Client: My target is a STAS domain-containing protein: MLKITTLIHTESTTFRLEGRLAGPWVQELERCWVSTVDMRKKHPFSVDLSAVTYVDSEGKDLLKKIHQQGATLVASGCLTSSIVKEITQSVRSGERMKGLDGC

The starting minibinder is: SLANLIPALLRFVKKAKKKRKKLKKGEKGKETKIFYVKMEDAEEFHAHALAALQGDPEAAYTISLMPDDPNVVRIEIEIYLVSEEDLNN

Predicted complex (target, then binder):
């Protein structure tokens, strides 16, 4: 189950995700993000992952795309911090040792 | 259907805007409405909601699954109301 909350503020937008970012919900997050960016492209975007319990491979790919376009990914849990590190570490060449443990 | 949902959305937003304008200093409020939307219609409904909320300073749009109906999503819209006087001096 995924809950997507789009928090609309005067000069910023935050997508708060709760639950499992997987399956058809990955496509729903992408639709929300594309629509919101088109209307609010001058404002900073954040994606709050603190209540996410699972992200599938398509969800990670979408979060990479969103991050590469300038959005801040926010995490505070052990699992979600590991996911953010994986998504943001695209620059390591010739690596890599990944995916053995989360925190 | 979507044809009925969009007018209901617009009436909700309009009602919230009218209520905001009647707020006195120190008054706060929140208008909440829940819509049940077919998953196939959710993208278009979302676009209409964003357009309708564009002029509001604070709002939230929440999509969640219906446990008993996989083809329907629950969309909750919250519009936060404060008077203009409470926002600034």
């Amino acid at each position: 189950m995924l809950k997507i909350t789009t928090l609309i503020h005067t000069e910023s937008t935050t997508f708060r995700l709760e639950g499992r970012l997987a399956g058809p919900w990955v496509q729903e997050l992408e639709r929300c993000w594309v629509s919101t960016v088109d209307m609010r492209k001058k404002h900073p975007f954040s994606v709050d992952l603190s209540a996410v319990t699972y992200v599938d491979s398509e969800g990670k790919d979408l979060l990479k795309k969103i991050h590469q376009q300038g959005a801040t990914l926010v995490a505070s849990g052990c699992l979600t911090s590991s996911i953010v590190k994986e998504i943001t570490q695209s620059v390591r060449s010739g690596e890599r040792m990944k995916g053995l443990d989360g925190c | 259907s979507l044809a009925n949902l969009i007018p209901a959305l617009l009436r909700f937003v309009k009602k919230a805007k009218k209520k905001r304008k009647k707020l006195k200093k120190g008054e706060k409020g929140k208008e909440t409405k829940i819509f049940y939307v077919k998953m196939e219609d959710a993208e278009e409904f979302h676009a209409h909601a964003l357009a309708a909320l564009q002029g509001d300073p604070e709002a939230a749009y929440t999509i969640s699954l219906m446990p008993d109906d996989p083809n329907v999503v629950r969309i909750e819209i919250e519009i936060y109301l404060v008077s203009e006087e409470d926002l600034n001096n």

Where do they meet?

Consultant: The binder's second strand pairs with a target strand, with binder Ala59, Tyr61 and Ile63 making backbone hydrogen bonds to target Ile8, Thr6 and Ile4. Alongside, the binder's second helix lies against the target helix bearing Arg31, Cys32 and Met39. All structures and binding effects here are computed, not measured. Each variant changes the best binder so far, which I call the template.

Client: What happens to affinity when Tyr61 to Glu is introduced?

Consultant: Predicted affinity holds about steady, and the template stays. Binder Tyr61 bonds to target Thr6 through its backbone, which glutamate could also do, but the variant has no reliable pose to confirm that.

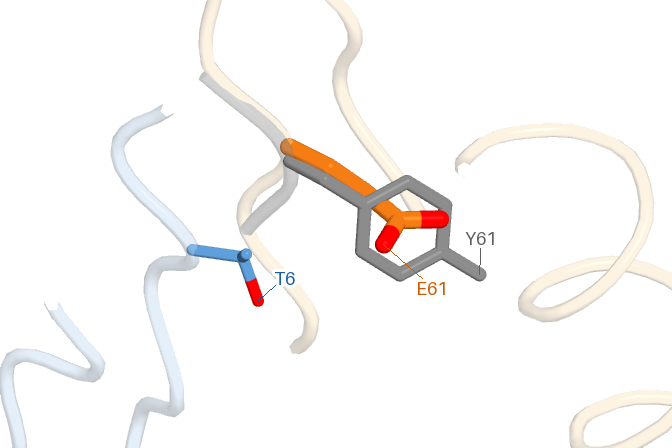
Tyr61 to Glu beside target Thr6, with the old side chain gray, the new one orange and target residues blue. Here and below, any dashes link polar atoms that lie close in one sampled model; a bond that most other predictions lack is treated as absent in the text.

Client: Does the Thr62 to Tyr variant bind less or more avidly than the template?

Consultant: Less avidly, by prediction. Binder Thr62 rests against target Lys3 and hydrogen bonds to target Thr5. Tyrosine's placement is uncertain, but its hydroxyl probably sits too far out to replace threonine's.

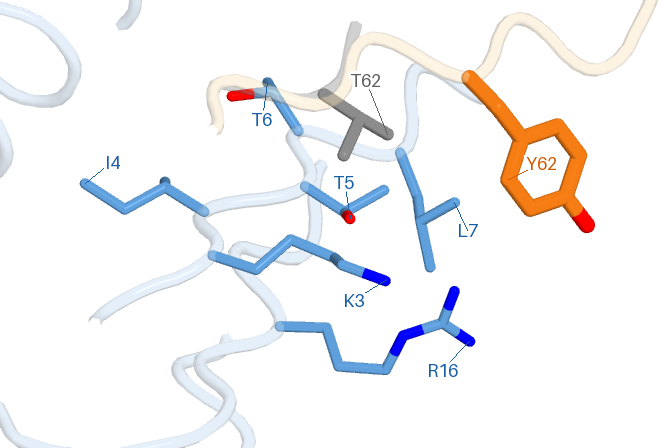
Thr62 to Tyr, overlaid on the template's pose, with target Lys3 through Leu7 and Arg16.

Client: How does Glu58 to Met alter recognition of the target?

Consultant: Predicted recognition worsens. From the loop before the pairing strand, binder Glu58 lies against target His9 and hydrogen bonds to it. Methionine lacks the carboxylate and may forfeit that bond, though its pose is unresolved.

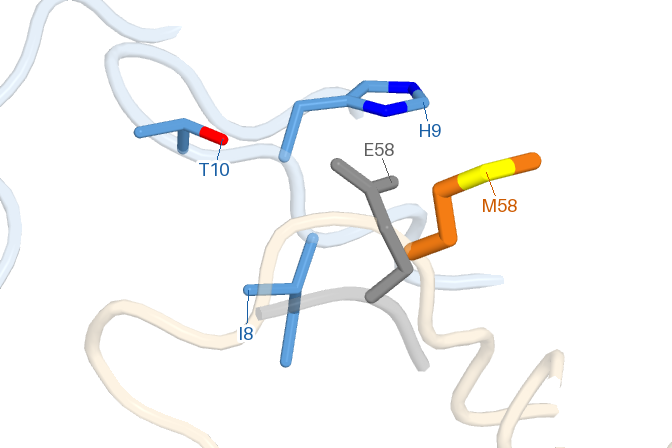
Glu58 to Met near target Ile8, His9 and Thr10.

Client: In what direction, if any, would Leu50 to Val move binding?

Consultant: Downward, in the predictions. Leu50, on the binder's second helix, nestles against target Ser35, Thr36 and Met39. Valine is shorter and less suited to a helix; either could matter, but there is no dependable pose to consult.

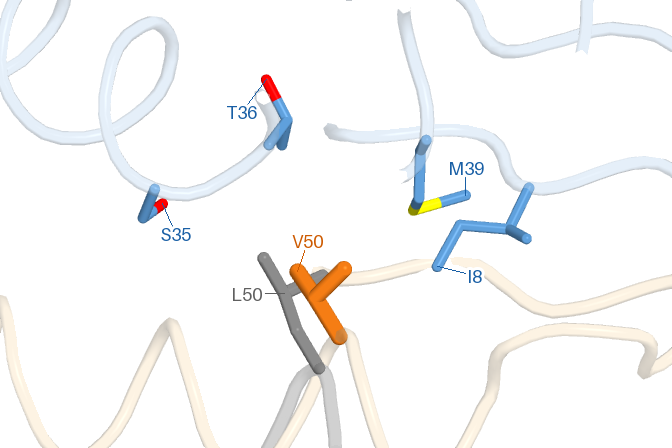
Leu50 to Val with target Ile8, Ser35, Thr36 and Met39.

Client: Does the Glu58 to Ile variant bind more tightly than the template?

Consultant: No, binding is predicted to be weaker. The geometry is again uncertain, but isoleucine's side chain cannot hydrogen bond to target His9. Two hydrophobic replacements faring worse suggest that the polar contact matters.

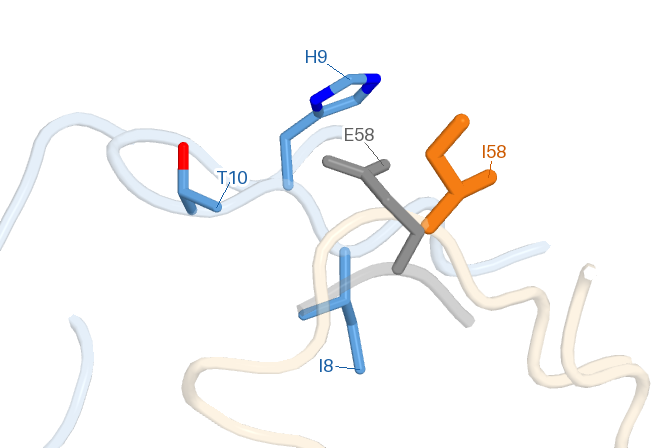
Glu58 to Ile near target Ile8, His9 and Thr10.

Client: Would Leu50 to Arg with Ala60 to Leu make a stronger or weaker candidate?

Consultant: Weaker, the predictions suggest. Arginine brings a charge where binder Leu50 meets target Ser35, Thr36 and Met39, while leucine adds bulk where binder Ala60 only grazes target Thr5 through Leu7. With two changes and no trustworthy pose, I cannot apportion blame.

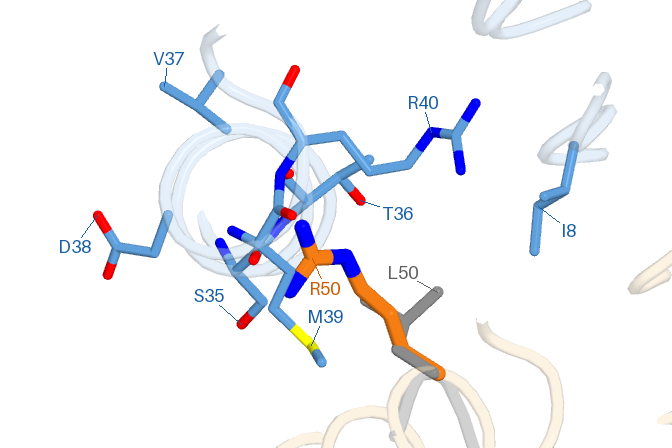
Leu50 to Arg, overlaid on the template's pose, with target Ile8 and Ser35 through Arg40.

Client: What happens to affinity with Leu65 to Pro?

Consultant: Predicted affinity rises sharply, and this becomes the template. Both residues, at the far end of the binder's pairing strand, sit against target Met1 and Trp25, so the contacts alone do not explain the gain. Proline may steady the backbone, and its ring often fits well against aromatic side chains.

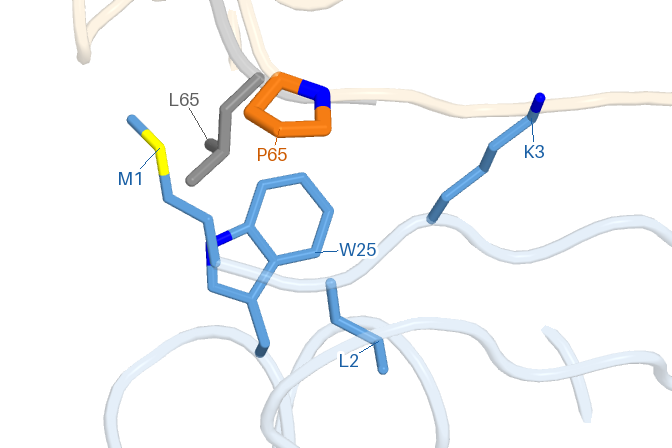
Leu65 to Pro with target Met1, Leu2, Lys3 and Trp25.

Client: Does the Ile63 to Thr variant bind less or more avidly?

Consultant: Less avidly, as modelled. Threonine keeps the backbone hydrogen bond to target Ile4 but loses isoleucine's contact with target Trp25. Strand pairing alone seems insufficient here: the tryptophan apparently favors a larger, nonpolar neighbor.

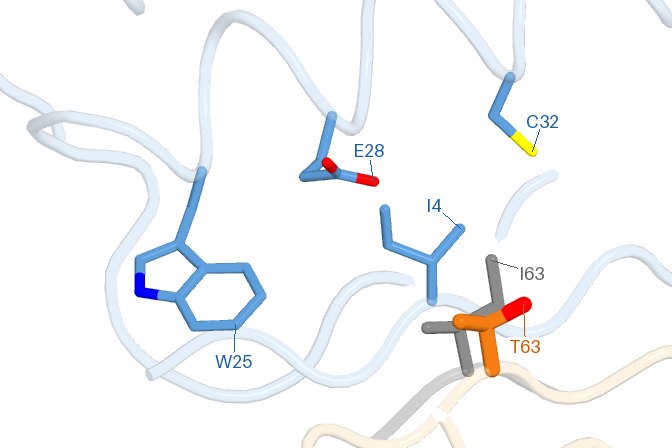
Ile63 to Thr with target Ile4, Trp25, Glu28 and Cys32.

Client: How does Glu43 to Leu with Ala60 to Gly alter recognition?

Consultant: Computed recognition worsens. In this template, binder Glu43 leans on target Arg31, whereas leucine only brushes target Arg31 and Ser35. Binder Gly60, like alanine, hardly reaches target Thr6 and Leu7. Lost helix contact or a floppier strand could be responsible.

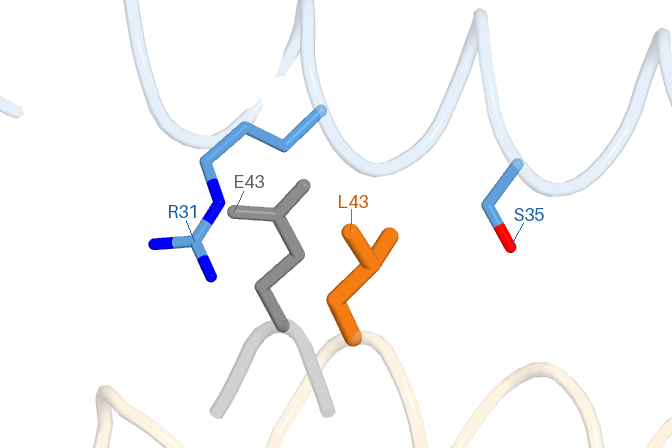
Glu43 to Leu near target Arg31 and Ser35.

Client: Which way, if any, would changing the binder's Met39 to Phe move binding?

Consultant: Predicted binding stays about where it is, so methionine remains. In the template this helix residue only skims target Glu28, while phenylalanine settles against target Trp25. The added aromatic contact brings no evident benefit.

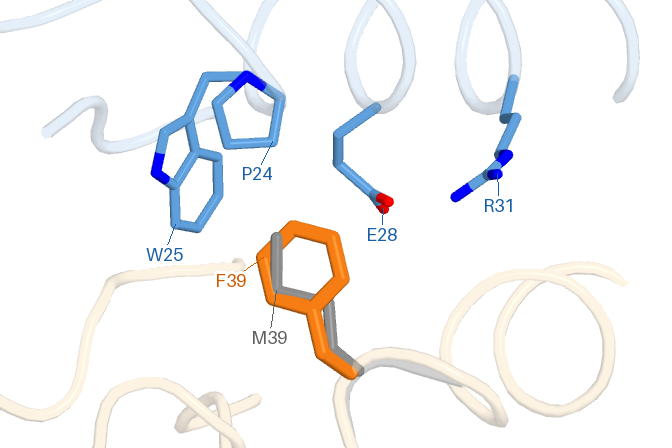
Binder Met39 to Phe with target Pro24, Trp25, Glu28 and Arg31.

Client: Does the variant with Glu40 to Lys and Glu43 to Ala bind more tightly?

Consultant: Yes, it is predicted to, and both changes enter the template. Binder position 40 has no lasting target contact before or after. Alanine keeps the contact with target Arg31, while binder Ser64 loses its contact with target Lys3. None of that explains the gain. Removing two negative charges might ease repulsion from target Glu28, but neither change can be credited alone.

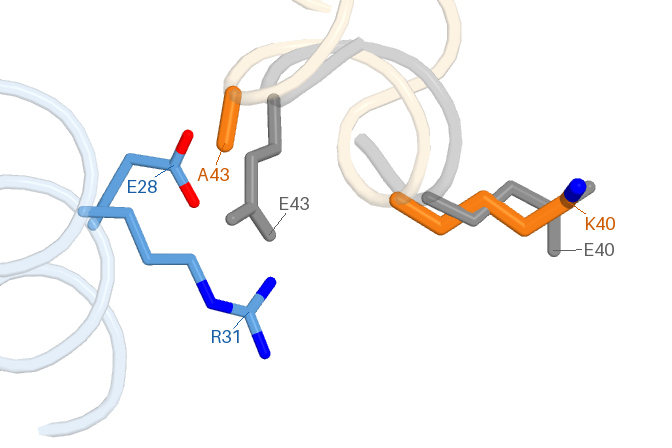
Glu43 to Ala and Glu40 to Lys with target Glu28 and Arg31.

Client: Would Gln54 to Ile with Pro57 to Thr be a stronger or weaker candidate?

Consultant: Neither; it seems equivalent in the predictions, and the template stands. Binder Gln54 scarcely meets target Met39, whereas isoleucine presses against target Met39 and Arg40. In the same loop, however, threonine loses proline's backbone bond to target Thr10, and binder Glu58 loses its bond to target His9. The gains and losses may cancel.

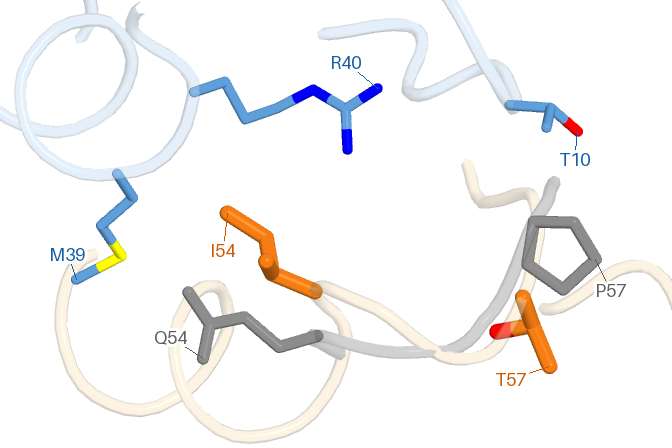
Gln54 to Ile and Pro57 to Thr with target Thr10, Met39 and Arg40.

Client: What happens to affinity when Ala60 to Ser is introduced?

Consultant: Expected affinity holds steady, and alanine stays. Both small side chains make only glancing contact with target Thr5, Thr6 and Leu7, and the new hydroxyl appears to find no partner there.

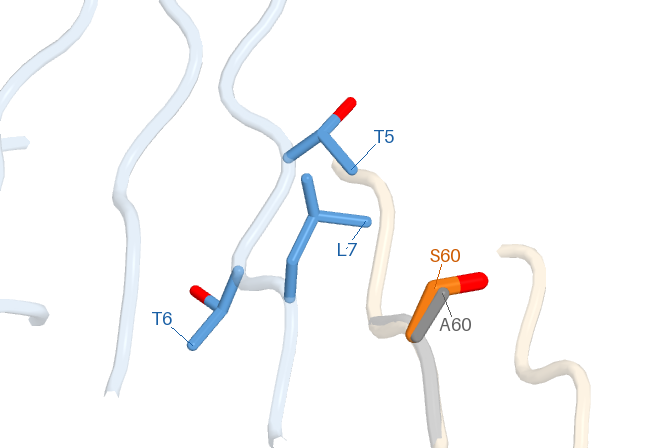
Ala60 to Ser beside target Thr5, Thr6 and Leu7.

Client: With Tyr61 to Asn and Pro65 to Tyr, is binding less or more avid?

Consultant: Less avid, by prediction. Asparagine keeps the backbone bond to target Thr6. Binder Tyr65 retains target Met1 and Trp25 but loses proline's contact with target Leu2. Elsewhere, binder Glu58 leaves target His9 and binder Ile63 leaves target Trp25. Those losses apparently outweigh new contacts from binder His46 and Leu53 to target Phe15 and Ile8, and either change could be behind them.

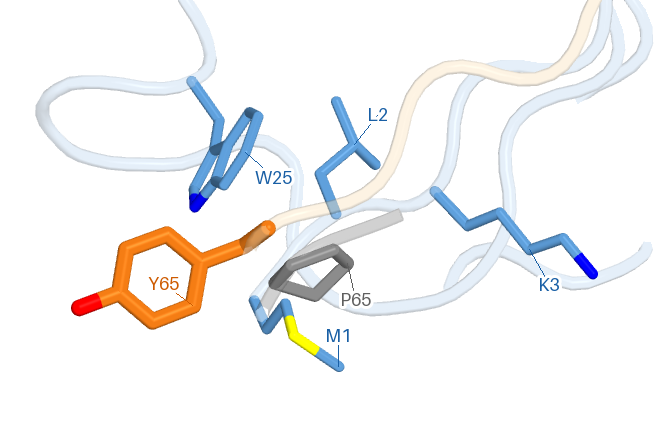
Pro65 to Tyr with target Met1, Leu2, Lys3 and Trp25.

Client: How do Ala42 to Tyr and Ala51 to Gly together alter recognition?

Consultant: Modelled recognition worsens greatly. Binder Ala42 only grazes target Glu28, and tyrosine adds merely a faint touch on target Cys32. Glycine gives up most of binder Ala51's contact with target Met39, although binder Thr62 gains packing against target Thr5. Both changes lie in the second helix, where awkward bulk or glycine's flexibility could spoil the fit.

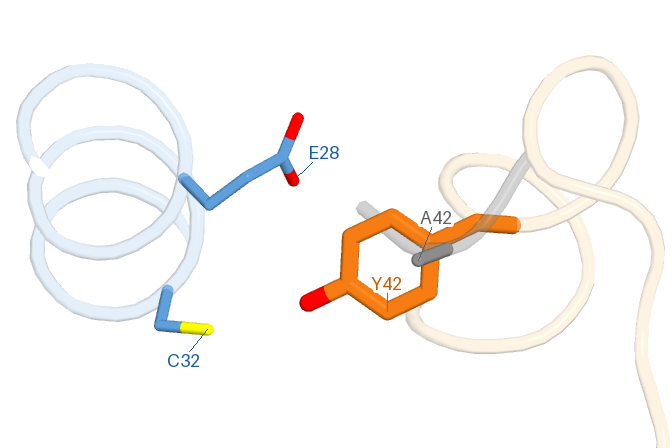
Ala42 to Tyr near target Glu28 and Cys32.

Client: In what direction, if any, would Tyr61 to Ile move binding?

Consultant: Steeply upward, in the predictions, and Ile61 joins the template. The backbone bond to target Thr6 persists, and the new contacts appear elsewhere: binder Leu53 against target Ile8, and binder Pro65 against target Lys3. A compact, branched, nonpolar residue may seat the strand better. That would fit the lack of improvement with glutamate or the asparagine-containing pair, though those sit on earlier designs.

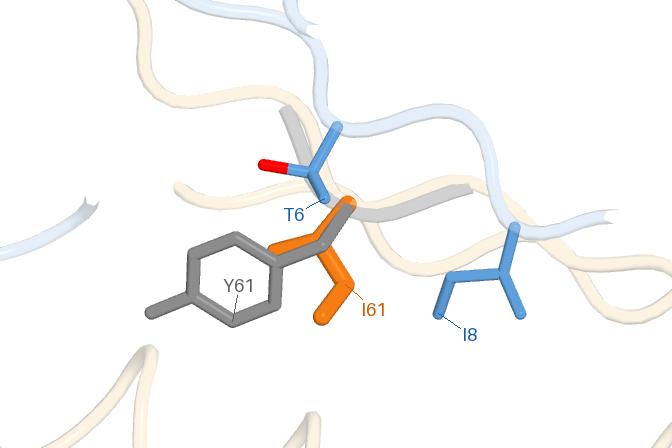
Tyr61 to Ile beside target Thr6 and Ile8.

Client: Does the variant with His46 to Val and Pro65 to Ile bind more tightly?

Consultant: No, predicted binding is far weaker. Binder His46 bridges the target's strand and helix, hydrogen bonding to Thr6 and resting on Cys32; valine holds neither. Binder Ile65 keeps target Met1 and Trp25 but drops Leu2 and Lys3. Binder Leu53 and Ile63 also part from target Ile8 and Trp25. Both changed sites lose contacts, so both may contribute.

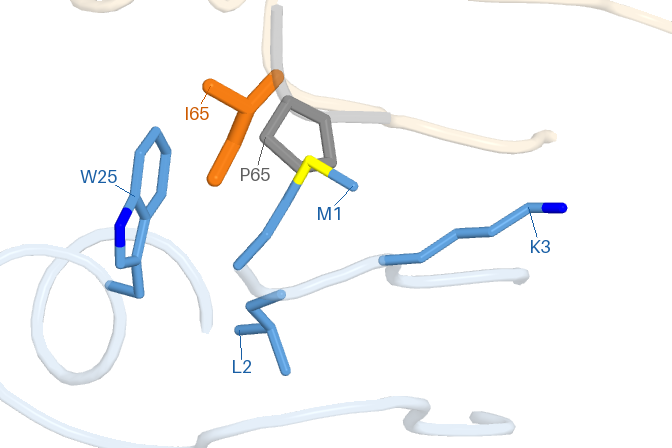
Pro65 to Ile with target Met1, Leu2, Lys3 and Trp25.

Client: Would Ala42 to Gln with His46 to Asp be a stronger or weaker candidate?

Consultant: Much weaker, as computed. Glutamine, like alanine, hardly engages the target. Aspartate loses histidine's bond to target Thr6 and only skims target Cys32, Ser35 and Thr36. Binder Leu50 gains target Ser35, but binder Leu53, Pro65 and Val73 lose target Ile8, Lys3 and Trp25, respectively. Every variant replacing binder His46 or Ala42 fares far worse, though neither position is changed alone.

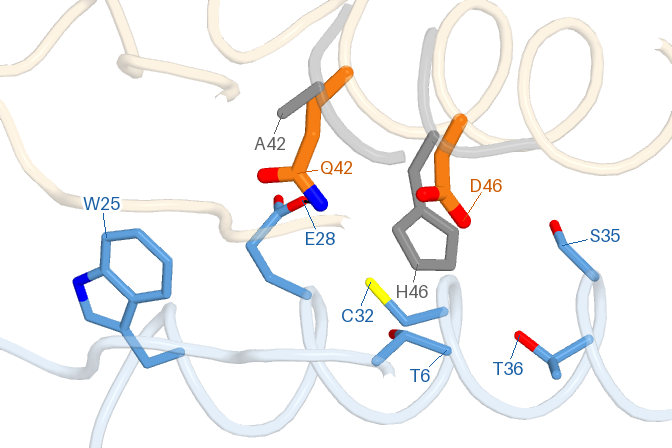
His46 to Asp and Ala42 to Gln with target Thr6, Trp25, Glu28, Cys32, Ser35 and Thr36.

Client: Which design comes out best overall?

Consultant: The one carrying Glu40 to Lys, Glu43 to Ala, Tyr61 to Ile and Leu65 to Pro. Its interface is confidently modelled, and it is predicted to bind far better than the start. Its sequence is: SLANLIPALLRFVKKAKKKRKKLKKGEKGKETKIFYVKMKDAAEFHAHALAALQGDPEAAITISPMPDDPNVVRIEIEIYLVSEEDLNN

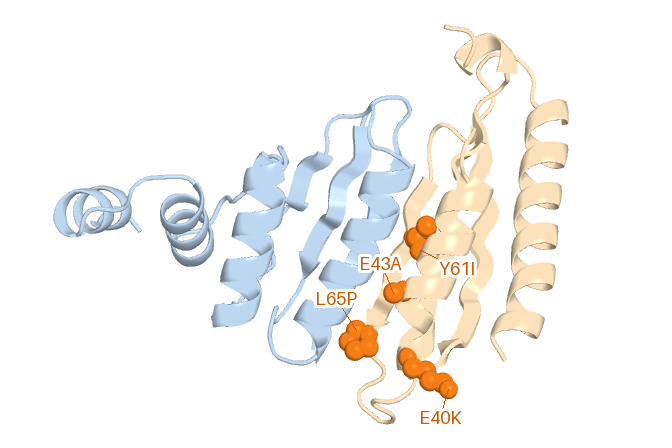
The final complex, with the target pale blue, the binder pale orange and side chains differing from the start as orange spheres.

Client: So what does this target want from a binder?

Consultant: The predictions favor a strand whose backbone pairs with target Ile4, Thr6 and Ile8. Along it, they favor branched, nonpolar Ile61, a small hydroxyl at Thr62 for target Thr5, and Ile63 and Pro65 against target Trp25, with the proline also covering the target's first three residues. In the preceding binder loop, Glu58 supplies a polar partner for target His9.

On the binder's helix, they favor His46 spanning target Thr6 and Cys32, and nonpolar Leu50 and Ala51 against target Met39. Binder Lys40 and Ala43 are preferred as a pair over two glutamates.

They disfavor hydrophobic replacements at binder position 58, a bulky ring at 62, a smaller polar residue at 63 and valine at 50. Paired changes also argue, less directly, against enlarging Ala42, replacing His46 or Pro65, or putting glycine into the binder's contacting helix or strand.